Designing a minibinder against a Heyndrickxia DUF2653 family protein

The target was a DUF2653 family protein from Heyndrickxia, possibly a single domain of it: METLKLSEQDLINAVCMYVADQHYAYPENVMAVLTYDDDTGYGADVELNGRDLDPLTEPKLIQAIRKYLEEAYSIDPFAVSIRLEIEDQDGMVAYVD

The starting binder was an 80-residue minibinder: MSERAKKYLVYLFRVVFENEELQRLVLEKLGISEEELEALKRRFEELGGSIEFVDEVARSPRGEEIIRIFRRAYRIVMRQ

The two are predicted to dock like this:
Amino acid sequence: METLKLSEQDLINAVCMYVADQHYAYPENVMAVLTYDDDTGYGADVELNGRDLDPLTEPKLIQAIRKYLEEAYSIDPFAVSIRLEIEDQDGMVAYVD
Amino acid sequence: MSERAKKYLVYLFRVVFENEELQRLVLEKLGISEEELEALKRRFEELGGSIEFVDEVARSPRGEEIIRIFRRAYRIVMRQ
Repeated sequence: METLKLSEQDLINAVCMYVADQHYAYPENVMAVLTYDDDTGYGADVELNGRDLDPLTEPKLIQAIRKYLEEAYSIDPFAVSIRLEIEDQDGMVAYVD
Repeated sequence: MSERAKKYLVYLFRVVFENEELQRLVLEKLGISEEELEALKRRFEELGGSIEFVDEVARSPRGEEIIRIFRRAYRIVMRQ
């Protein structure tokens, strides 16, 4: 397949859907901010109904993206590689190929 | 703070500086004065939207609060 680029909004949506599923909640009640830290890598700070939850670690962020690829794009999440990047114009993005 | 972390902050600052609604949020609801906002925009442009700008902000007395305010403005818009 050709490379698919997921936008920062796609990644936020993936996180919201993942967290909502984990907490038996609706994605629109989840608020997510993508993060990057030198010691822990990529991740996300998340809130549910205004209450802070434990942040997603990089493995969990990748897991959220894989689930999103399957649900939103009908892509076999284990047949692709996922690469996270930070770009000057587009912020945090994922390349799927 | 790594170059990657600073690069992401540059992106967030750029988004606010390019968006009148986000600028209005930082001024009206999150507590950055118009004088402070204009000074930040001027320095951002003078430093070419570079990670040097992030270093300068981080060294300032209010640096941590300014960064927090810009992150919050971005988060509020994403809720909509």

All structures and binding outcomes here were predicted by computer rather than measured.

The first trial, R14E in the binder's first helix, weakened predicted binding. R14 had only grazed target D88, and the variant could not be placed reliably. Turning a positive side chain negative beside an acidic target loop probably introduced repulsion.

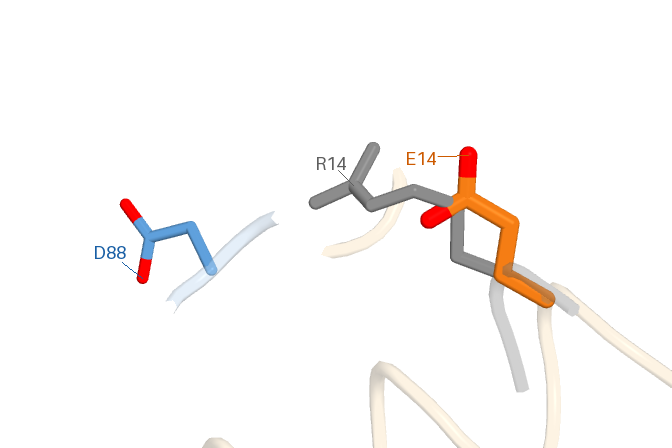
R14E beside target D88, with the old side chain in gray, the new one in orange and target residues in blue. Here and below, any dashes link polar atoms that lie close in one sampled model; the discussion ignores those that don't recur across predictions.

Y74N, in the fifth helix, was predicted to be harmless. The tyrosine had hydrogen-bonded to target E8, whereas asparagine merely brushed target V33. Other binder residues may have compensated, as Y11 took up a bond to E8 and M78 settled against target M31 and A32. The starting design remained the parent, the best design so far and the basis for the next trial.

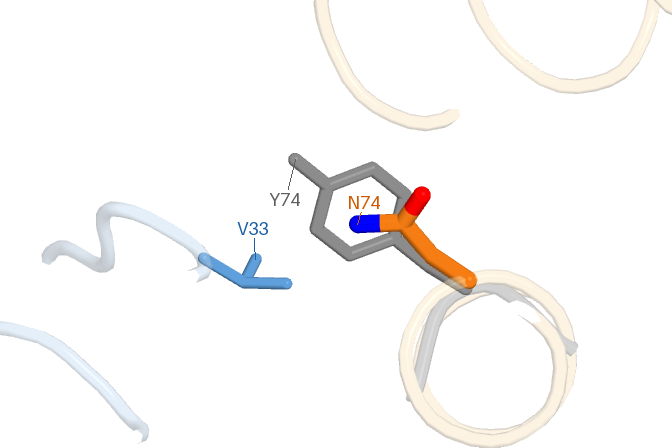
Y74N near target V33, with the old binder overlaid on the new pose.

R75V, one position along, left predicted binding about the same and was not kept. Valine retained the arginine's contact with target V33 and added M31, while the salt bridges from binder positions 75 and 79 to target E47 disappeared. Nonpolar packing on this strand may have offset the lost charge pairs.

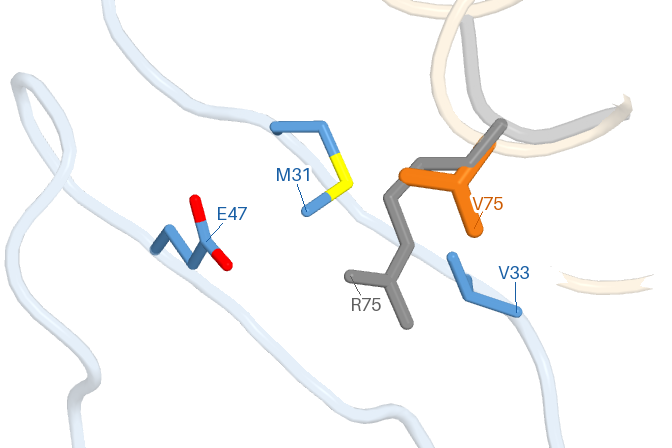
R75V with target M31, V33 and E47.

The calculation was also indifferent to M78Q in the same helix. Methionine had scarcely reached target I12, and glutamine rested against target V33. Binder K7 gained a hydrogen bond to the backbone of target I86, but these additions brought no clear advantage, and the parent stayed.

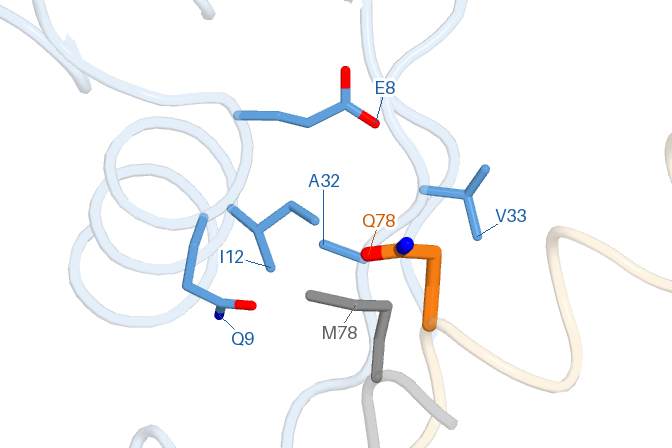
M78Q among target E8, Q9, I12, A32 and V33.

Y8Q, in the first helix, was predicted to be harmful. The tyrosine had lain against target T35, I86, G91 and M92 and hydrogen-bonded to target E8. No dependable arrangement emerged for the variant. Glutamine can form hydrogen bonds too, so the broad aromatic surface was the likelier loss.

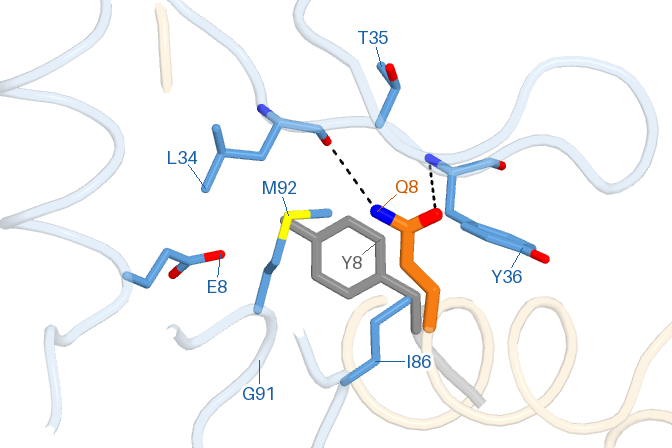
Y8Q with nearby target residues, including E8, T35, I86, G91 and M92.

R75Y made little difference to predicted binding and was set aside. Tyrosine touched target I12, M31, A32 and V33 and hydrogen-bonded to the backbone from V30 to A32. Binder R72 replaced R75 and R79 in pairing with target E47, while binder K7 lost target I86. As with valine, one set of interactions seemed to have been traded for another of similar worth.

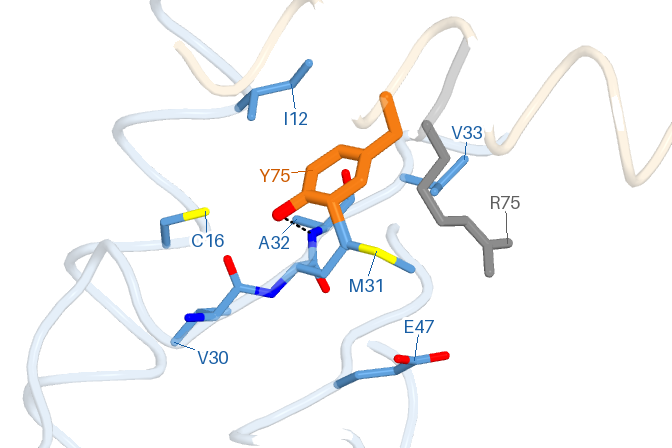
R75Y with target I12, C16, V30 to V33, and E47.

The calculation disfavored S2E, in the binder's opening loop. Serine had hydrogen-bonded to target D38 through both backbone and side chain. Glutamate kept only the backbone bond and pressed a negative charge against the aspartate, a probable source of repulsion. The salt bridge between binder R79 and target E47 was also lost.

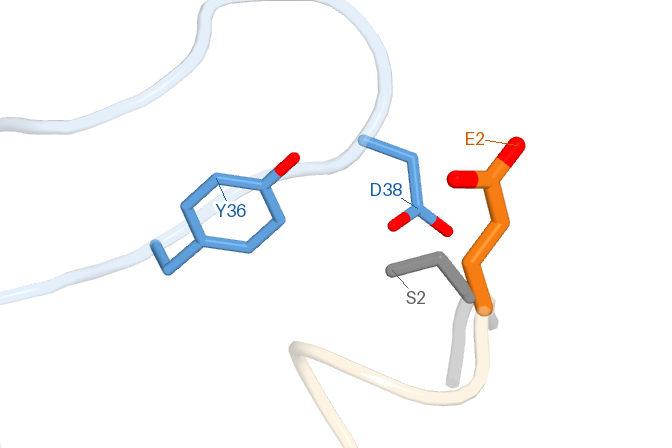
S2E beside target Y36 and D38.

Y11F, in the first helix, strengthened predicted binding and became the parent. Tyrosine had leaned on target loop residues Q89, D90 and G91, while phenylalanine sat against target E8 and G91. Binder R75 gained packing with target D45, and binder Y8 lost target M92. Removing the hydroxyl may have let the ring seat better in this setting.

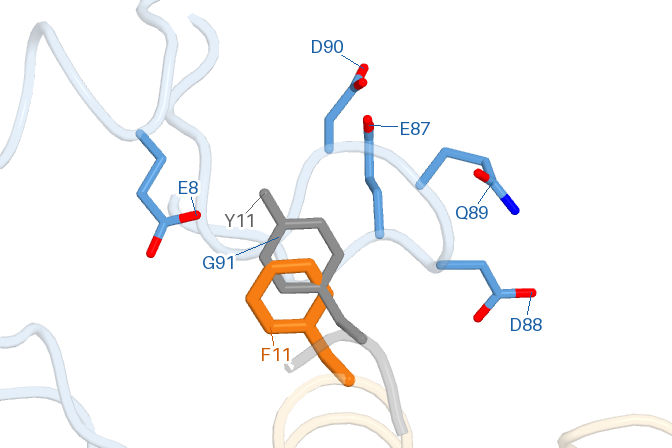
Y11F with target E8 and the loop from E87 to G91.

K7M/Y8I/Y74R/R79A was predicted to be very harmful. In the new parent, K7 met target I86, and Y8 lay against target T35, Y36 and I86 while bonding to the L34 backbone. Binder Y74 engaged target E8 and V33, and binder R79 engaged target M31 and E47. The variant had no trustworthy placement, perhaps because both contacting helices were disturbed, and no single substitution could be blamed.

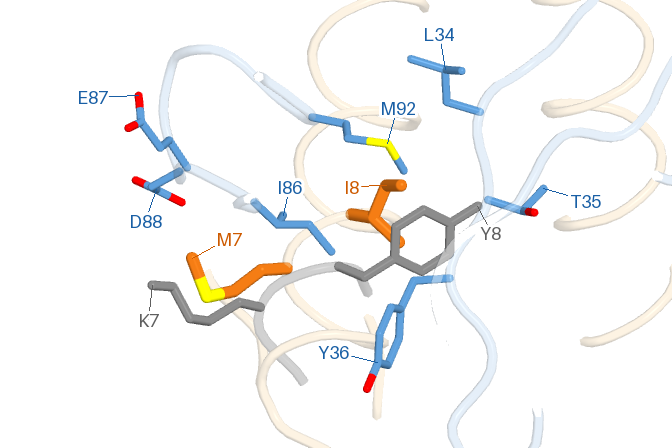
Y8I and K7M with target residues including L34, T35, Y36 and I86.

Predicted binding was also far weaker with K7T/Y8Q/R14K/R75K. Besides altering positions 7 and 8, this set replaced R14, which bonded to the backbone of target D88, and R75, which formed salt bridges with target D45 and D52. The resulting complex was too uncertain to interpret. Y8Q, already disfavored alone, plausibly contributed.

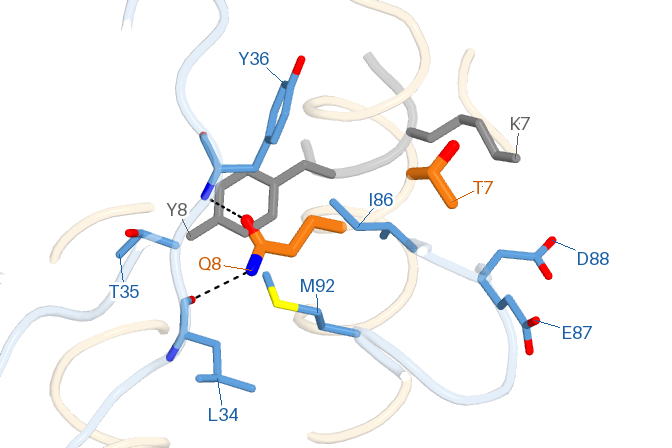
Y8Q and K7T with target residues including T35, Y36, I86 and D88.

L22M, in the second helix, was disfavored. Neither side chain made lasting contact with the target, although binder R79 gave up target M31 and gained a salt bridge with target D52. The contacts did not clearly explain the result; altered packing within the binder was one possibility.

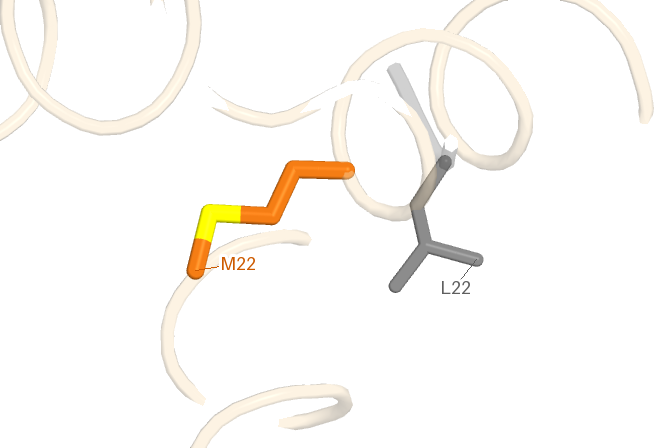
L22M, with the old binder overlaid on the new pose.

R4K, in the first helix, gave weaker predicted binding. Lysine preserved the charge, the packing against target Y36, Y42 and I86, and the hydrogen bond to Y42, so the local contacts offered no explanation. The cost may have been indirect: binder Y8 exchanged target Y36 for E8, G91 and M92, and binder R75 lost its packing with target D45.

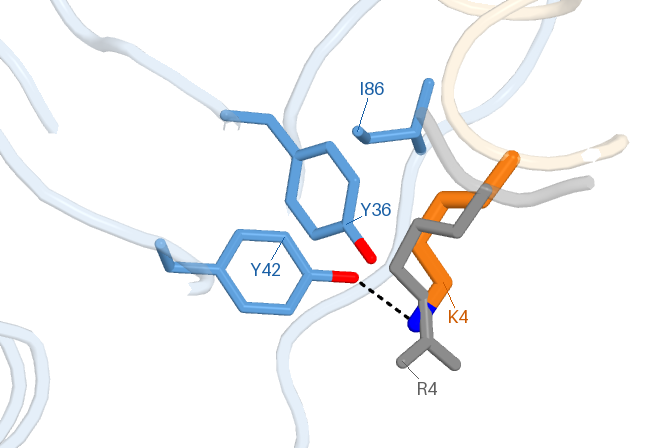
R4K with target Y36, Y42 and I86.

R4P/A5K/R72E/I76L was predicted to be harmful. Proline kept target Y36 but lost the arginine's contacts with Y42 and I86. Binder K5 met Y36 as alanine had, positions 72 and 76 made no persistent target contact before or after, and binder Y8 shifted from target Y36 toward E8 and L34. The shorter reach at position 4 was a reasonable suspect, though it was not isolated.

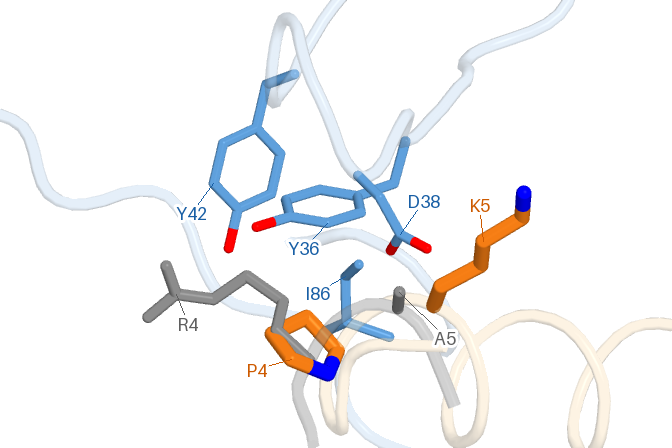
R4P and A5K with target Y36, D38, Y42 and I86.

The calculation strongly disfavored M1A/R4W/Y74L/R79I. M1 had only skimmed target D38, but R4, Y74 and R79 had made polar interactions with target Y42, E8 and E47, respectively. The variant could not be positioned with confidence. Making all three hydrophobic may have removed too much polar and charge complementarity at once.

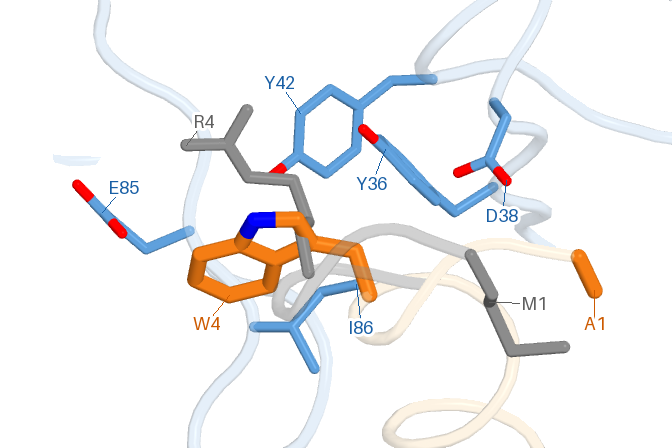
R4W and M1A with target Y36, D38, Y42, E85 and I86.

Y8F/F11Y/L12V/R71K was predicted to be helpful and became the parent. F8 kept the packing against target T35, Y36 and I86 but lacked a hydroxyl to bond with the L34 backbone. Binder Y74 took over that backbone bond and released target E8, which now bonded to the restored binder Y11. Binder R79 gained a salt bridge with target D52, while R75 lost its packing with D45. Position 12 stayed off the interface, and K71 lost the arginine's faint contact with target Y36 and D37. The gain belonged to the whole set, but it suggested that the value of a hydroxyl at position 11 depended on its neighbors.

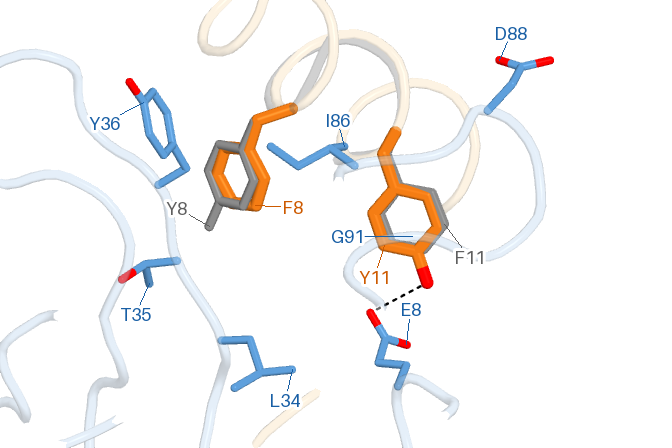
F11Y and Y8F with target residues including E8, L34, T35, Y36, I86 and G91.

With A5R, in the first helix, predicted binding was weaker. Arginine kept alanine's contact with target Y36, reached target D38 and formed a salt bridge with target D37. These gains did not account for the outcome. Confining a long charged side chain and stripping away its water may have cost more than they returned.

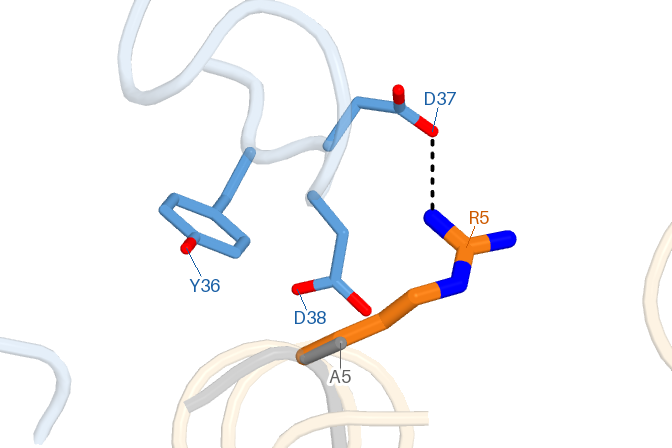
A5R with target Y36, D37 and D38.

L25V, in the second helix, was favored by the calculation and carried forward. Neither leucine nor valine consistently touched the target, so the contacts gave no reason. The smaller side chain may have adjusted how the binder's helices fitted together.

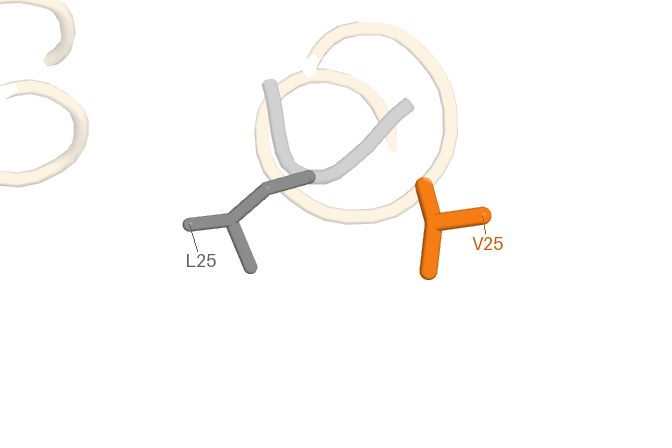
L25V in the binder, with no target residue near enough to draw.

That variant was the best overall, with far stronger predicted binding than the start and a confidently modelled interface. It carried Y8F/L12V/L25V/R71K, position 11 having returned to tyrosine: MSERAKKFLVYVFRVVFENEELQRVVLEKLGISEEELEALKRRFEELGGSIEFVDEVARSPRGEEIIRIFKRAYRIVMRQ

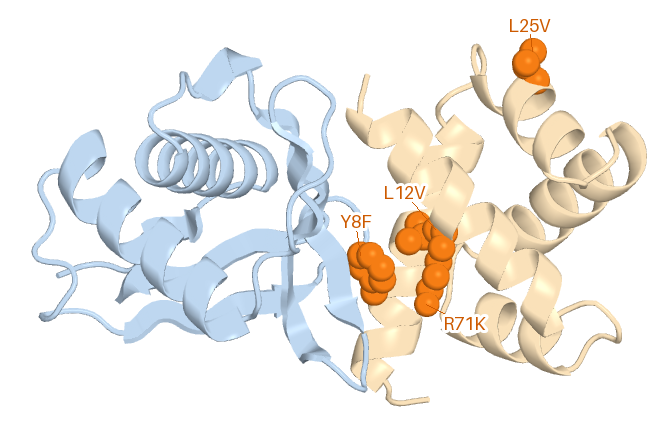
The final complex, with the target in pale blue, the binder in pale orange and side chains that differ from the start as orange spheres.

Taken together, the predictions favored a binder that held this acidic target through its first and fifth helices. At the binder's N-terminal end, they preferred serine at position 2 to bond with target D38, arginine at 4 to span target Y36, Y42 and I86, and a small residue at 5 against Y36. An aromatic ring suited position 8, against target T35, Y36 and I86, and position 11, against target E8 and G91, with F8 and Y11 paired in the best design. Binder K7 and R14 added contacts with target I86 and D88, respectively.

The fifth helix was more tolerant of single substitutions, at least in the starting design. In the best design, its Y74 and M78 covered target V33, Y74 bonded to the target L34 backbone, and R75 and R79 paired with target D45 and E47. The predictions argued against acidic side chains near target D38 or D88, losing the ring at binder position 8, and replacing several polar contacts with hydrophobic residues together. They also responded to binder positions 22 and 25, away from the interface, so contacts alone were an incomplete guide to predicted binding.